# Editing a minibinder against casein kinase II subunit beta

The target is casein kinase II subunit beta from Blastocystis.

Target sequence: MHSISSYSSYSYSDVDSEELSWISHFCNKDENCYMCEVDEEWIRDSFNLYGLDNECPHYKQALNRILDSDMSSSDSSSEEEVNANEIEEAAIFLYGLIHARYILTLDGLEEMMEKYVNCHFGCCSRVYCNNQNLLPVGLSDKPNVDSVKLFCPCCKEVYNPPSLFADIDGAFFGTTFPHMFLLQYPNFLSSPSQKYQPTIFGFQIHESSPYYVRPEKKKKKDSKKDRDPTIRSV

Starting binder: MPIYAELFQILLGGGPDAERLAAEAIDRHRDQLSPEMQEGLKEVARQKLETRRNNPGMSIQEFAAEFFELLEEAQRRDEEARRAR

Every structure and binding outcome here is a computed prediction, and none comes from an experiment.

## Mutant 1: position 67

Phe67 to Arg, in the binder's fourth helix, is predicted to weaken binding greatly relative to the starting design, our first incumbent. Phe67 only grazes the target's Leu183, yet with Arg the binder cannot be placed reliably. A charged side chain may be unwelcome beside that nonpolar residue. The edit is dropped.

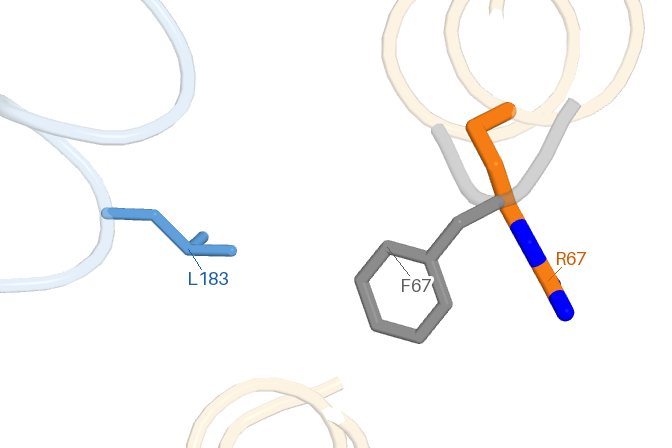
Phe67 to Arg near the target's Leu183, overlaid on the earlier pose, with the old side chain gray, the new one orange and target residues blue. These views use one predicted model apiece and draw its polar contacts as dashes; a bond that most other predictions lack is treated as absent in the text.

## Mutant 2: positions 8 and 61

Phe8 to Trp with Gln61 to Trp gives a far poorer predicted binder. In the incumbent, Phe8 in the first helix rests on the target's Met180, and Gln61 in the fourth meets its Asp141. The mutant has no dependable pose. Either bulky indole ring could crowd the interface, and we cannot tell which matters. Neither is kept.

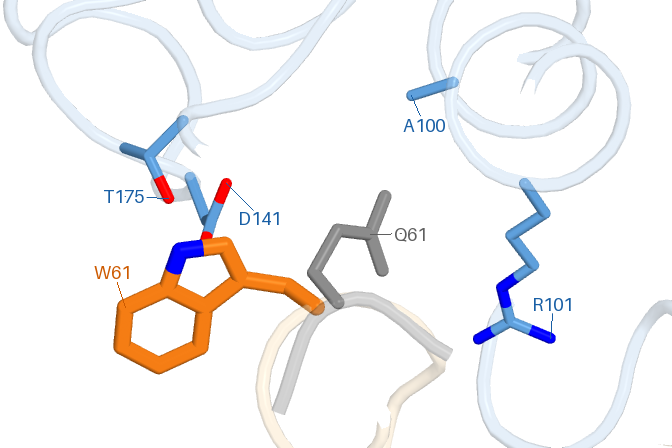
Gln61 to Trp, overlaid on the earlier pose, with the target's Ala100, Arg101, Asp141 and Thr175.

## Mutant 3: positions 9 and 52

With Gln9 to Asn and Arg52 to Glu, predicted affinity is lower. The binder's Gln9, in the first helix, hydrogen-bonds to the backbone of the target's Leu104 and lies against Thr105 and Leu106. Arg52, in the third helix, brushes the target's Phe47. Asn is one carbon shorter and may not reach, but the charge reversal could also contribute, and the mutant's pose is too uncertain to decide. The incumbent stays.

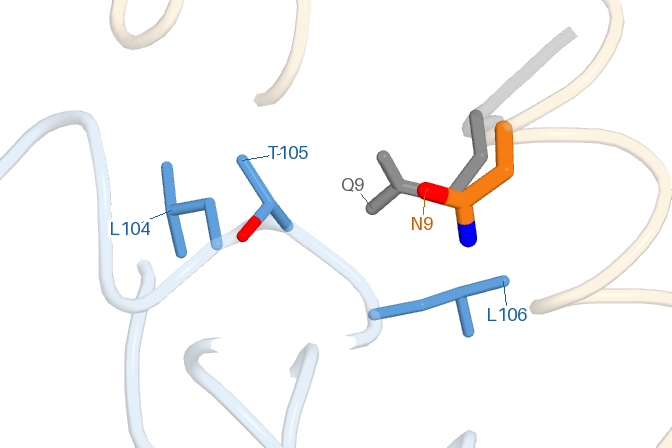
Gln9 to Asn beside the target's Leu104, Thr105 and Leu106.

## Mutant 4: position 71

Leu71 to Pro is predicted to diminish binding sharply. The binder's Leu71 hardly meets the target's Leu183, so little direct contact is at stake. Proline, however, lacks a backbone amide hydrogen and probably distorts the fourth helix, which supplies much of the interface. No reliable pose emerges, and Leu71 remains.

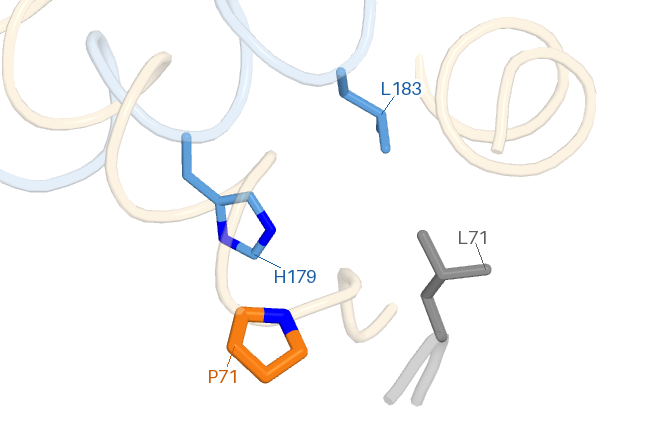
Leu71 to Pro, overlaid on the earlier pose, near the target's His179 and Leu183.

## Mutant 5: position 68

Phe68 to Val is predicted to boost binding greatly. From the fourth helix, Phe68 touches the target's Thr176, His179, Met180 and Leu183, whereas Val keeps only His179. The binder shifts, bringing its Met1 against the target's Leu106 and its Gln61 against Ala100 and Leu104. The large ring may have been propping the binder away from a better fit, so a residue with many contacts need not be the most suitable one. This mutant becomes the incumbent.

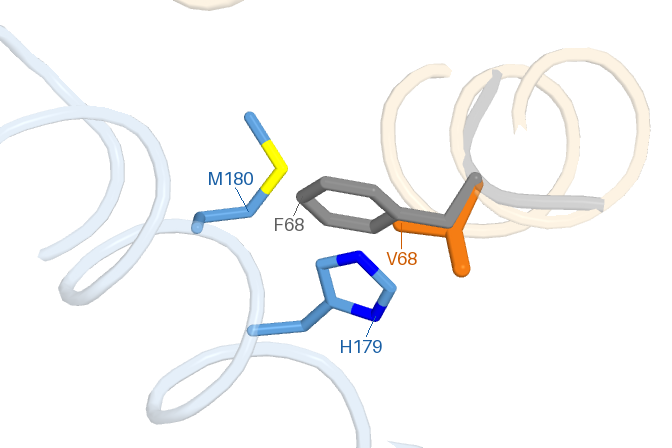
Phe68 to Val by the target's His179 and Met180, with the old binder laid onto the new pose.

## Mutant 6: positions 1 and 52

Predicted binding is much reduced by Met1 to Tyr together with Arg52 to Glu. The binder's flexible N-terminal Met lies on the target's Leu106, and Arg52 skims Phe47, but neither replacement holds a lasting contact. The pose moves, and the binder's Pro2 leaves the target's Pro186. Losing nonpolar contacts at the terminus is a plausible cause, although Glu52, present in an earlier poorer mutant too, may share the blame. Both edits are discarded.

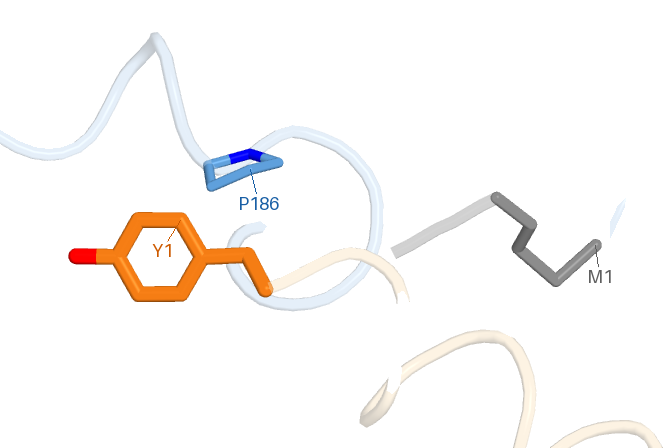
Met1 to Tyr near the target's Pro186, with the old binder laid onto the new pose.

## Mutant 7: position 2

Pro2 to Arg makes a much poorer predicted binder. In the N-terminal loop, Pro2 sits against the target's Pro186, while Arg meets Gln184 instead. As the pose shifts, the binder's Phe67 gains the target's Met180, but Met1 loses Leu106. The compact, rigid proline may position the terminus better than a long charged chain can. Pro2 stays.

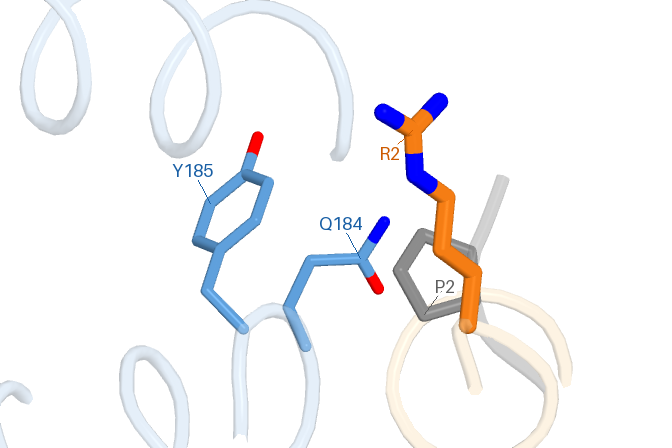
Pro2 to Arg by the target's Gln184 and Tyr185, with the old binder laid onto the new pose.

## Mutant 8: positions 65 and 67

Ala65 to Asp with Phe67 to Val is predicted to weaken binding severely. These fourth-helix residues make only glancing contact in the incumbent, with the target's Thr176 and Leu183 respectively, and the mutant's placement is unreliable. Asp brings negative charge to the vicinity of the target's Asp141, and both replacements favor helices less, so either could be responsible. The incumbent is unchanged.

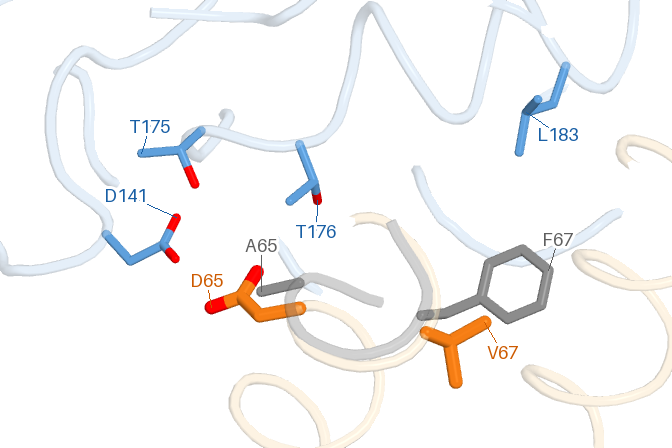
Ala65 to Asp and Phe67 to Val, overlaid on the earlier pose, with the target's Asp141, Thr175, Thr176 and Leu183.

## Mutant 9: positions 57 and 60

Predicted affinity is lower with Gly57 to Phe and Ile60 to Leu. In the binder's loop before the fourth helix, Phe57 turns a faint touch on the target's Tyr50 into real packing. Within the helix, Leu60 retains the target's Leu104 and Thr105 but loses Ile's contact with Arg101. That loss, or the loss of glycine's backbone freedom, may outweigh the new aromatic contact. Neither edit goes forward.

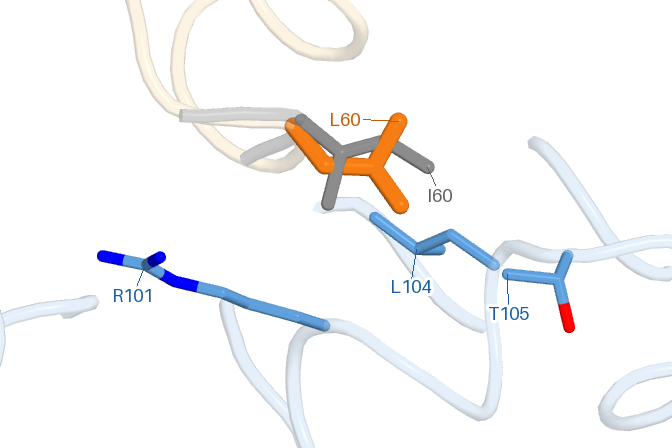
Ile60 to Leu with the target's Arg101, Leu104 and Thr105.

## Mutant 10: position 60

Ile60 to Ala is predicted to diminish binding greatly. Ala still meets the target's Arg101 but no longer reaches Leu104 or Thr105. The binder shifts: Met1 and Gln9 leave the target's Leu106, and Pro2 leaves Pro186. New contacts form, from Gln61 to the target's Asp141 and Phe67 to Met180, along with a backbone hydrogen bond from Met1 to Gln184. These apparently cannot replace the nonpolar bulk of Ile60, which is retained.

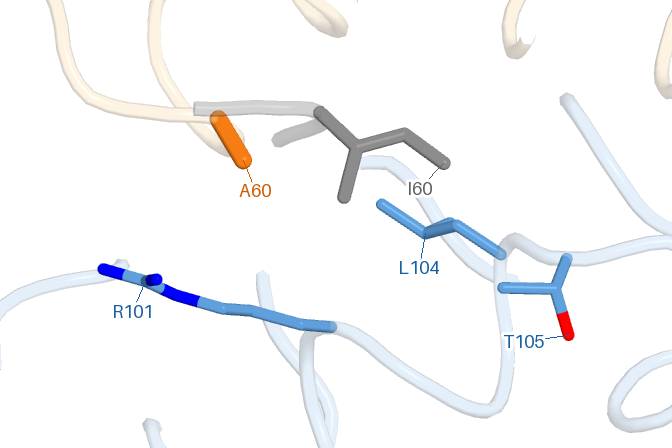
Ile60 to Ala with the target's Arg101, Leu104 and Thr105.

## Mutant 11: position 67

Phe67 to Ile leaves predicted binding far lower. The ring's marginal contact with the target's Leu183 does not explain this, and the mutant yields no trustworthy pose. Since Ile is nonpolar, charge cannot account for every loss at this position. A flat ring may matter, perhaps in supporting the binder's own fold. The edit is set aside.

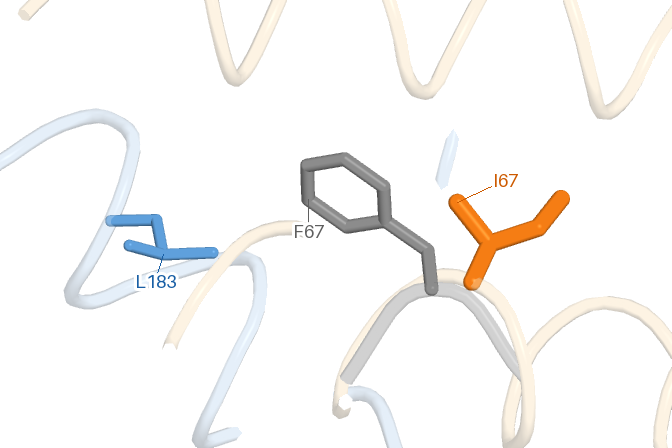
Phe67 to Ile near the target's Leu183.

## Mutant 12: positions 67 and 79

With Phe67 to His and Glu79 to Asp, predicted binding is improved. His67 settles against the target's Met180, where Phe only skirted Leu183. Farther along the fourth helix, neither Glu79 nor Asp79 holds a contact with the target. The smaller, more polar ring is the likelier cause, as it keeps the flat shape that Arg, Val and Ile lack, but neither edit is tested alone. Both enter the new incumbent.

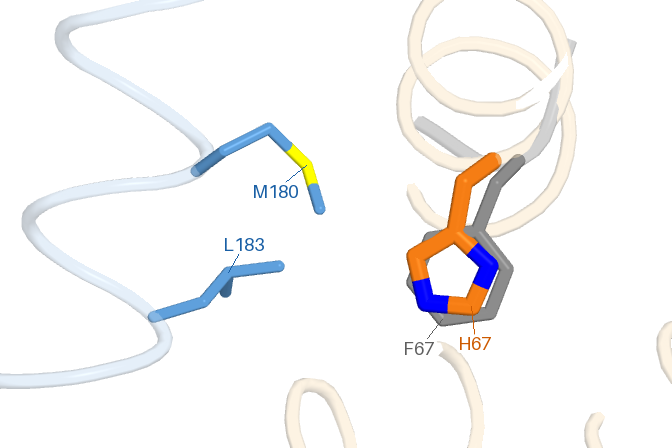
Phe67 to His with the target's Met180 and Leu183.

## Mutant 13: positions 2 and 67

Pro2 to Arg combined with His67 to Phe is a far poorer predicted binder. Pro2 now lightly touches the target's Leu183, and Arg only brushes Gln184 and Tyr185. Either ring at binder position 67 contacts the target's Met180, so the contacts explain little. Arg2 was already costly alone, which means this result cannot establish that His is better than Phe. The incumbent holds.

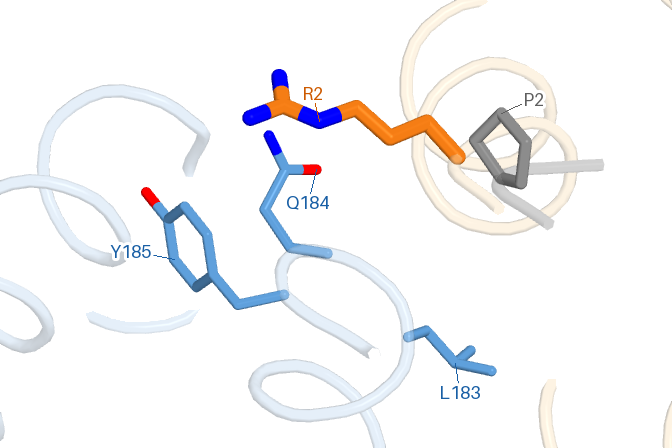
Pro2 to Arg near the target's Leu183, Gln184 and Tyr185.

## Mutant 14: position 60

Ile60 to Pro is predicted to weaken binding greatly. Like Ala, Pro keeps the target's Arg101 and gives up Leu104 and Thr105. In the shifted pose, the binder's Gln9 touches Thr105 and hydrogen-bonds to the Leu104 backbone, while Gln61 bonds to the backbone of the target's Ala100. Again, added hydrogen bonds seem not to repay lost packing, and proline may also disturb the helix. Ile60 remains.

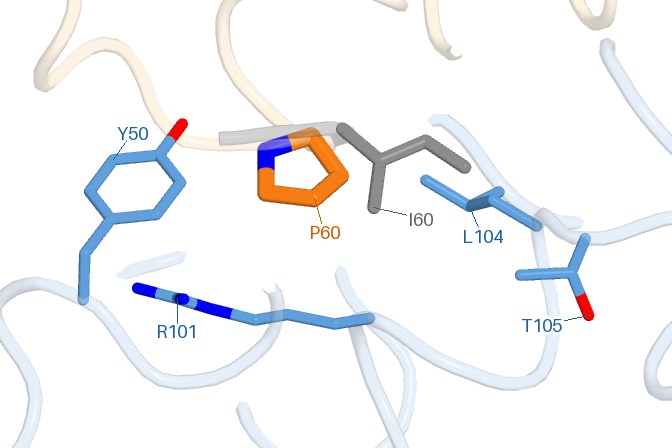
Ile60 to Pro with the target's Tyr50, Arg101, Leu104 and Thr105.

## Mutant 15: position 4

Predicted affinity is much lower after Tyr4 to Leu, in the binder's first helix. Both side chains lie against the target's Leu183, so the contacts do not explain the drop. Tyr's broader ring may cover this surface more fully. The edit is not kept.

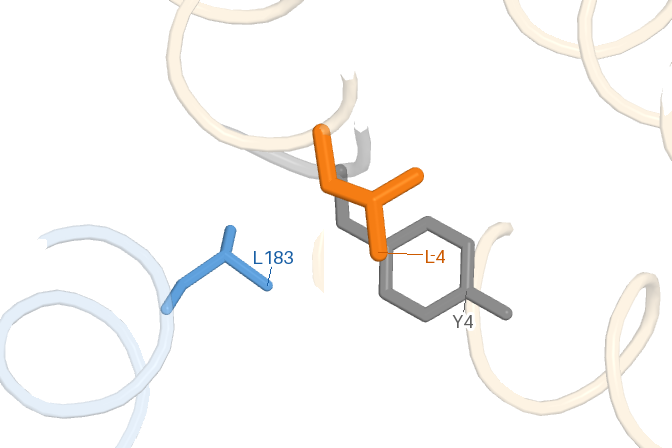
Tyr4 to Leu against the target's Leu183.

## The resulting design

The best design is mutant 12, carrying Phe67 to His, Phe68 to Val and Glu79 to Asp. It is a far better predicted binder than the start, and its interface is modelled with confidence.

Final binder: MPIYAELFQILLGGGPDAERLAAEAIDRHRDQLSPEMQEGLKEVARQKLETRRNNPGMSIQEFAAEHVELLEEAQRRDDEARRAR

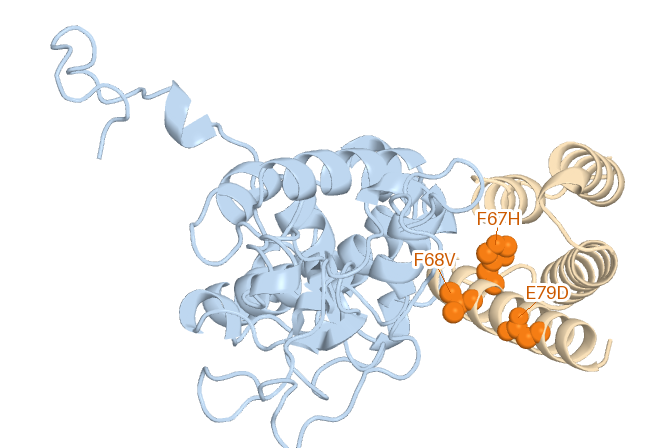
The whole final complex, with the target pale blue, the binder pale orange and side chains that differ from the start as orange spheres.

## What this target wants

The predictions favor largely nonpolar packing by the binder's first and fourth helices on two target patches. At the helical patch from His179 to Gln184, the binder's Tyr4 and Ala5 cover Leu183, with Ala5 also meeting Gln184. Binder residues Phe8, Ala64 and His67 gather around Met180, and Val68 meets His179. Here the predictions prefer Tyr to Leu at position 4, a flat ring at 67 and compact Val rather than Phe at 68.

At the other patch, the binder's Ile60 spans the target's Arg101, Leu104 and Thr105, and no replacement tried keeps all three. Beside it, Gln61 lies along the target's Ala100, Arg101 and Leu104, while Gln9 reaches Leu106. Keeping these long polar side chains and Phe8 is reasonable, though they were changed only in paired edits.

The predictions disfavor proline at 60 or 71, shrinking Ile60, and Arg at 2 or 67. They also counsel against trading packing at position 60 for extra hydrogen bonds, or assuming that a residue with little target contact is free to change.